Side-chain preferences of a minibinder against an Rrf2 family protein

The starting design was an 88-residue minibinder that lay with its first and fourth helices against an Rrf2 family protein from Bacillota. All structures and binding outcomes described here were predicted by computation, and none came from an assay.

Target sequence: MSYSGATFQGASILVFIHFKSEEEKYDFLSAKVISEMLNIPTPTVVKILGKLKKAGLIVTKEGARGGNHLARPINEMTLYDVFHAVEQGTELFRTYRTFNMDFDNLDAMVEKGISSLKRAEKAMEEELASVRISDLID

Starting binder sequence: PPYRFSREEDRAYIMKFLEEWAVAEGLTGNTAYREGVAAFRRWMEANPAPTAAETIDAWIRAAREAGYDDPEDFETFADLARDEAESQ

Co-folded model of the target and the binder:
Amino acid sequence: MSYSGATFQGASILVFIHFKSEEEKYDFLSAKVISEMLNIPTPTVVKILGKLKKAGLIVTKEGARGGNHLARPINEMTLYDVFHAVEQGTELFRTYRTFNMDFDNLDAMVEKGISSLKRAEKAMEEELASVRISDLID
Amino acid sequence: PPYRFSREEDRAYIMKFLEEWAVAEGLTGNTAYREGVAAFRRWMEANPAPTAAETIDAWIRAAREAGYDDPEDFETFADLARDEAESQ
């Protein structure tokens, strides 16, 4: 299973909220508004907002100036934070440990394969962590 | 007091979510999902001004009675209903 578009869409949503928060007039920032402005289907927006909220990247507020707000500035968020929030429970590489083979050193060969794939995934995560959301609008 | 989905466009927005969810999740041919949606639509017709909480409970009940039980759907639907009610 490959990663979805949710990391890109999540980053897009955070940038959108950032620009809206800098406007002198704050309207209620609903999922409907985000969906319409970013051209993202409403179920996708609601799912992503929920995950960003659980990860502490956004908060919801009540009242006339309510809706979706950044929990902290976008210069304190990275692409990894978004990726982790929206792809939690998704692995880049599926791995397997049970085989009907009887080779000497089978366990060592399996562990080398698994660890090699995990290093590649970690390298990707480190690259994402090196990009602040604010870097996207420099 | 809690907002009530009394307008036709309120209810259409809610029903549109269920249609879009079916496409996104590959459920357009799922009988349990379709029966849940049909039962929920009948409930909406009989209850012309529900609150978000009533709407959420009604969808979950209709879906489960039809054999569709998806916690992610229920959570996402609940978020949708609350967001729309609060935006009014």

On binder helix 1, F17, E20 and W21 gathered around target P43, and Y13 rested on target K32. Target K47 touched binder W21 and formed a salt bridge with binder E25. On helix 4, T76 and L80 covered target V46, while E75 and E84 paired with target K54 and K32, respectively. Binder D83 lay against target S30 and A31, hydrogen bonding to the backbone of the latter. Binder E86 and S87 met target F28, with E86 also near the like-charged target E62. Each candidate was made from, and compared with, the best design so far, termed the reference.

1. As a variant of the starting design, A24→V was predicted to be a far stronger binder, and it became the reference. The alanine, on helix 1, had made no persistent contact, whereas valine grazed target P41 and T44. Its branched, nonpolar side chain may have filled a small gap at the start of the target helix, although such light contacts hardly explained so large a gain.

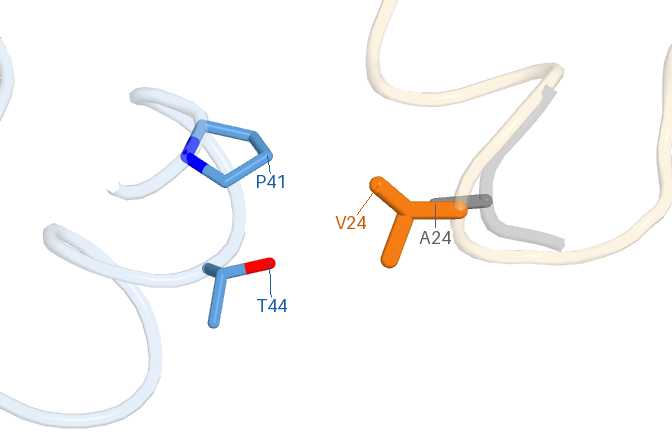
Binder mutation A24→V, with the old side chain in gray, the new one in orange, and target P41 and T44 in blue. Throughout, dashed lines are the polar contacts of just the one model drawn; the text counts only contacts that most of the models share.

2. V24→H was modeled next and appeared to impair binding, so valine was retained. Histidine exchanged the glancing contacts with target P41 and T44 for fuller contact with target P43. A larger, more polar ring probably suited this spot less well than a compact aliphatic group.

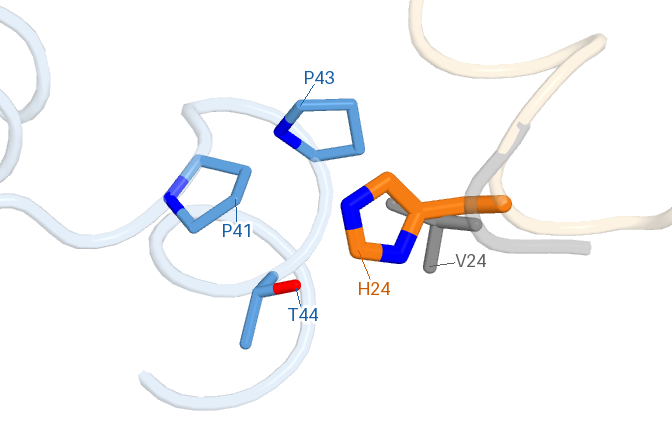
V24→H beside target P41, P43 and T44.

3. With Y13→W on helix 1, the computed interface was worse than that of the reference. Tryptophan kept the contact with target K32 and also reached target T42, but binder D83 no longer rested against target A31. The bulkier ring may have gained its reach by unsettling helix 4.

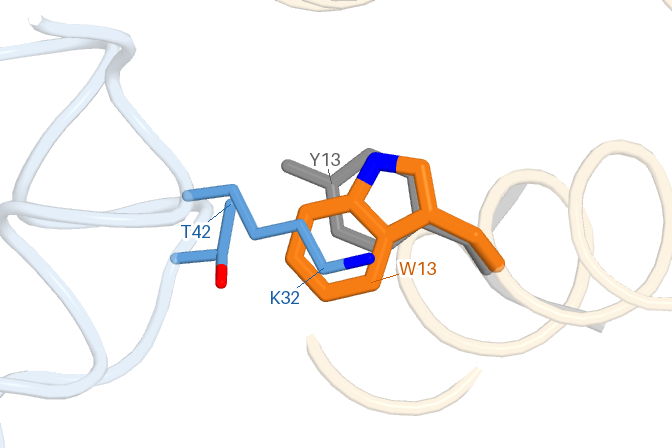
Y13→W beside target K32 and T42.

4. In silico, the affinity of the E86→G candidate improved over the reference, and the mutation was carried forward. Glutamate, near the end of helix 4, had leaned on F28 in a target loop, which glycine only brushed. Removing the side chain may have let the helix end settle more comfortably, and would also have removed any repulsion from target E62.

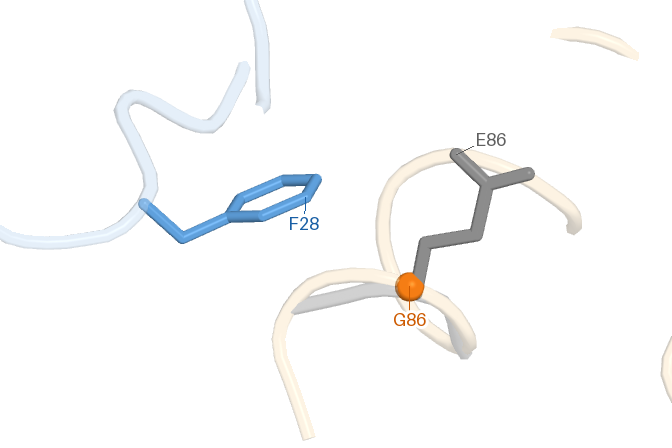
E86→G beside target F28.

5. In the model, the E25→L candidate looked like a far worse binder than the reference. Leucine on helix 1 could not keep the salt bridge to target K47 and scarcely reached that residue, which also lost a salt bridge with binder E72. New contact between binder V24 and target P43 did not compensate, suggesting that the lysine needed an acidic partner at binder position 25.

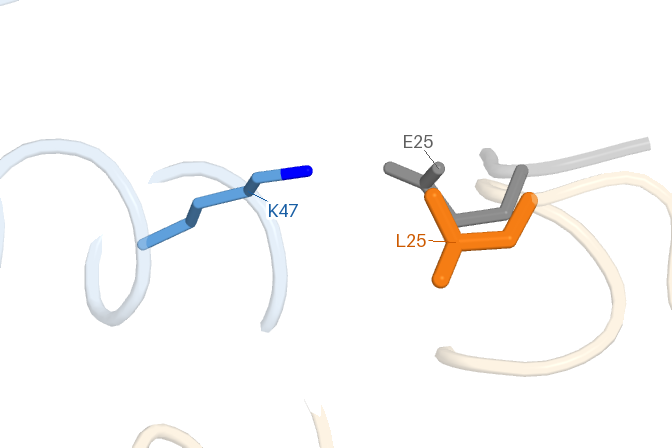
E25→L beside target K47.

6. For G86→I, predicted affinity fell far below that of the reference. Isoleucine restored close contact with target F28, but binder D83 lost its packing against target S30 and A31. A bulky, branched residue plausibly propped the end of helix 4 away from that neighboring surface.

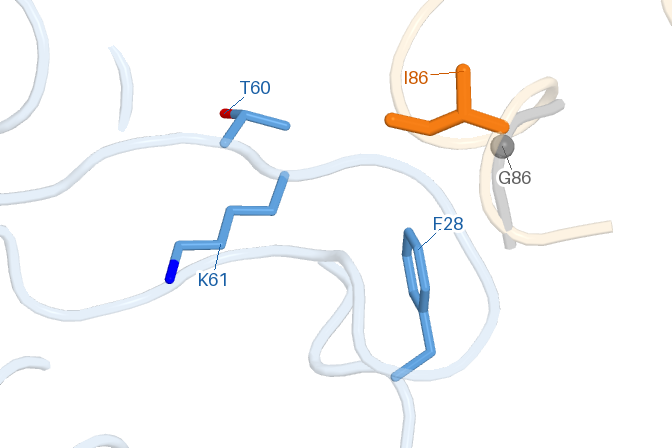
G86→I beside target F28, T60 and K61.

7. The T76→M candidate was predicted to be a far weaker binder than the reference. Threonine on helix 4 had touched both target V46 and K47, whereas methionine held only V46. The salt bridges from binder E72 to target K47 and from binder E75 to target K54 disappeared, although binder V24 gained contact with target P43. The longer side chain may have been hard to house without displacing these charged pairs.

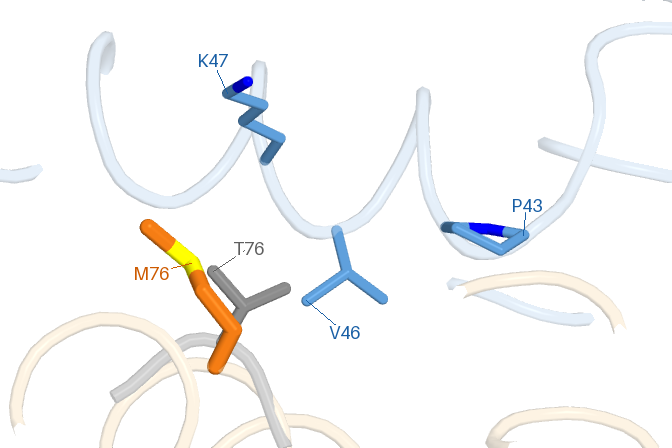
T76→M beside target P43, V46 and K47.

8. When modeled, L80→W on helix 4 appeared to weaken binding. Both side chains sat on target V46, but with tryptophan binder F17 lost its own contact there. Binder E72 and E84 also lost their salt bridges to target K47 and K32. The indole probably crowded a hydrophobic patch that the two binder helices shared.

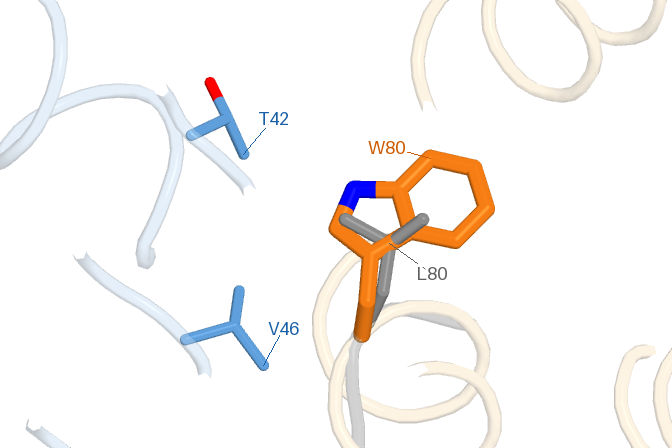
L80→W beside target T42 and V46.

9. The interface computed for W21→I was far worse than that of the reference. Isoleucine on helix 1 still met target P43, as tryptophan had, while target K47 switched its salt bridge from binder E72 to binder D73. These contacts did not account for the size of the loss, but a branched aliphatic group may have covered the proline less well than a flat aromatic face.

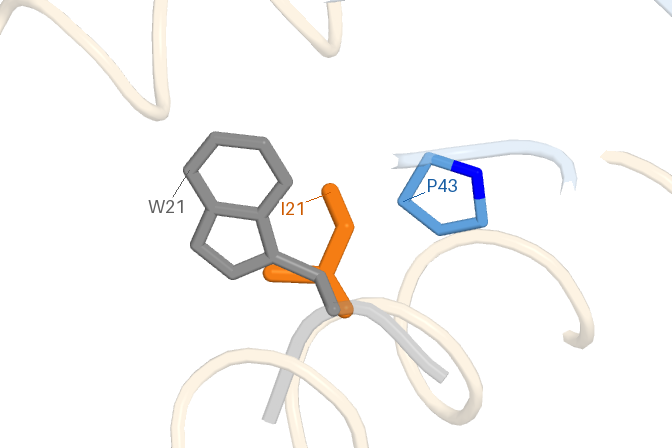
W21→I beside target P43.

10. Y13→W was tried again, now with G86 in the binder, and its in silico affinity declined steeply relative to the reference. Tryptophan once more added target T42 to the contact with target K32. This time binder F17 parted from target V46, and binder E84 lost its salt bridge to target K32, again suggesting that extra bulk here disturbed contacts elsewhere.

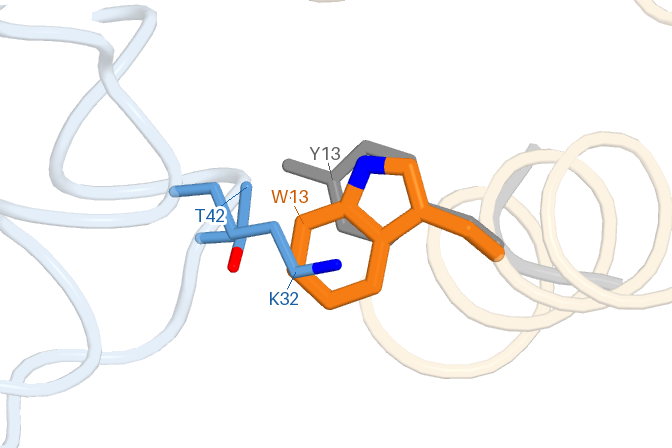
Y13→W with target K32 and T42.

11. The W21→F candidate looked like a better binder in the prediction and became the reference. Phenylalanine preserved the contact with target P43, and the contrast with isoleucine suggested that an aromatic ring mattered, with the smaller ring fitting best. The salt bridge between binder E72 and target K47 was lost here too, so its loss alone was unlikely to explain the earlier declines.

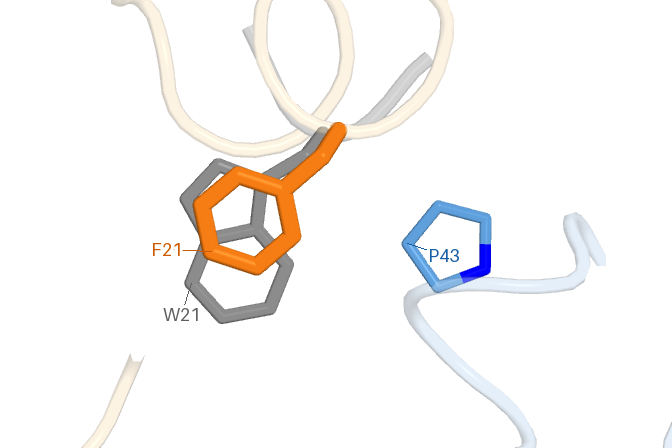
W21→F beside target P43.

12. For E20→D, expected affinity stayed about level, and the reference was kept. Aspartate on helix 1 lay against target P43 just as glutamate had. With the charge conserved, shortening the side chain by one methylene group seemed to matter little.

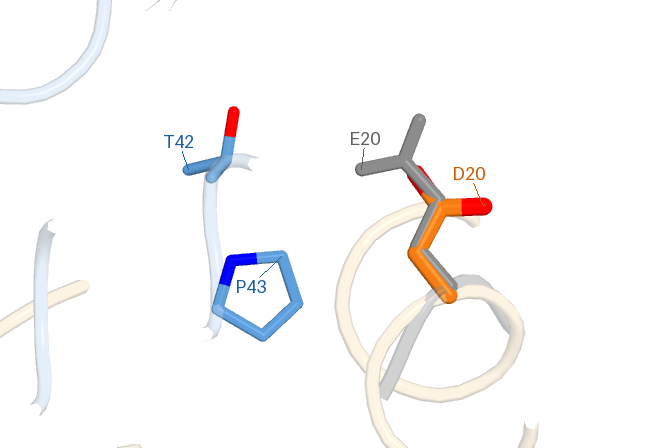
E20→D beside target T42 and P43.

13. As a variant of the reference, T76→I was predicted to be about equally effective, and it was not carried forward. Isoleucine retained threonine's contacts with target V46 and K47. Both residues branch at the β-carbon, unlike methionine, so shape appeared to count for more here than the hydroxyl group.

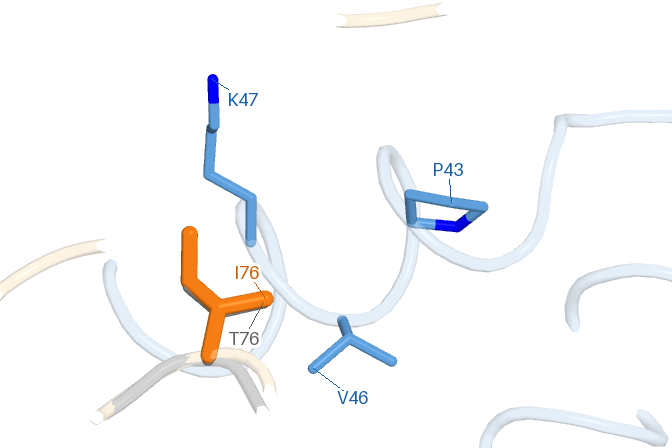
T76→I beside target P43, V46 and K47.

14. Modeling D79→R on helix 4 indicated impaired binding. Aspartate had only skimmed target V46 and G50, and arginine pressed against both. However, it brought a positive charge close to target K53, and the salt bridge between binder E75 and target K54 was lost. Poorer electrostatics along this lysine-rich helix probably outweighed the added packing.

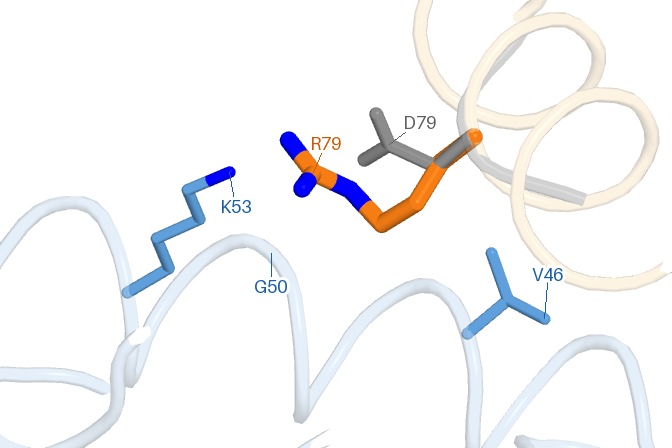
D79→R beside target V46, G50 and K53.

15. With G86→V, the predicted interface was worse than that of the reference. Valine made fuller contact with target F28 than glycine had, but binder E84 no longer paired with target K32. As with isoleucine, filling this space seemed to come at the expense of a nearby helix 4 interaction.

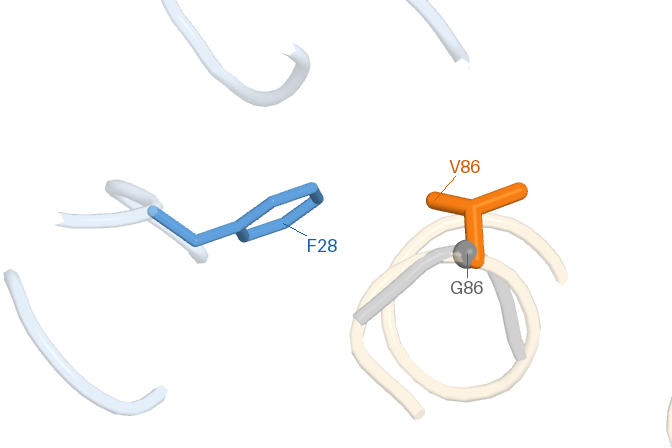
G86→V beside target F28.

16. In silico, the affinity of the S87→D candidate declined relative to the reference. Aspartate at the end of helix 4 kept serine's contact with target F28 and added one with target S30. The contacts offered no clear cause, although partly shielding a carboxylate from water could have been costly.

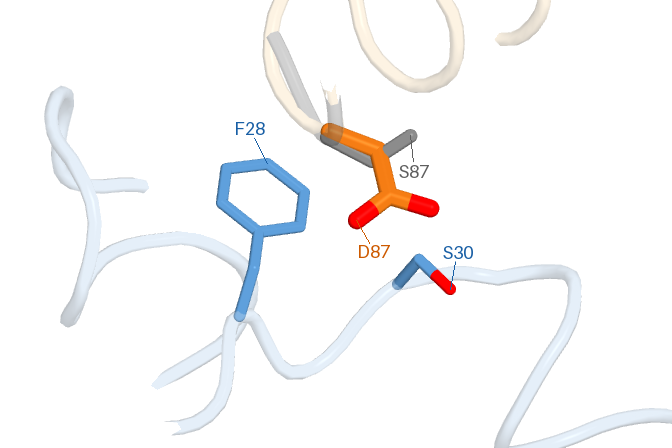
S87→D beside target F28 and S30.

The best design overall was candidate 11, which combined A24→V, E86→G and W21→F. It was predicted to bind far better than the starting design, and its interface was modeled with confidence.

Final binder sequence: PPYRFSREEDRAYIMKFLEEFAVVEGLTGNTAYREGVAAFRRWMEANPAPTAAETIDAWIRAAREAGYDDPEDFETFADLARDEAGSQ

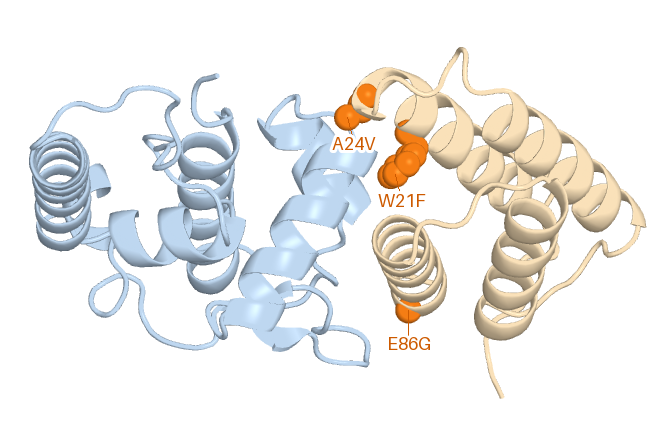
The whole final complex, with the target in pale blue, the binder in pale orange, and the side chains that differ from the start as orange spheres.

Taken together, the predictions favored a closely fitted nonpolar center over target P43 and V46. On binder helix 1, F17 spanned target T42, P43 and V46, while an aromatic ring at position 21, preferably phenylalanine, and a compact valine at 24 both met the proline. On helix 4, the preference was for threonine or isoleucine at 76 and leucine over tryptophan at 80. Around this center, binder E25, E75 and E84 paired with target K47, K54 and K32, although only E25 was tested directly. Binder D83 held the backbone of target A31, and either acidic residue served at binder position 20.

Beside target F28, the predictions favored small residues, with glycine at binder position 86 and serine at 87. They disfavored tryptophan at binder positions 13 and 80, isoleucine at 21, histidine at 24, methionine at 76, loss of the acid at 25 and arginine at 79. Larger side chains often touched more of the target while contacts elsewhere gave way, so the modeled target rewarded a close fit and complementary charge more than added bulk.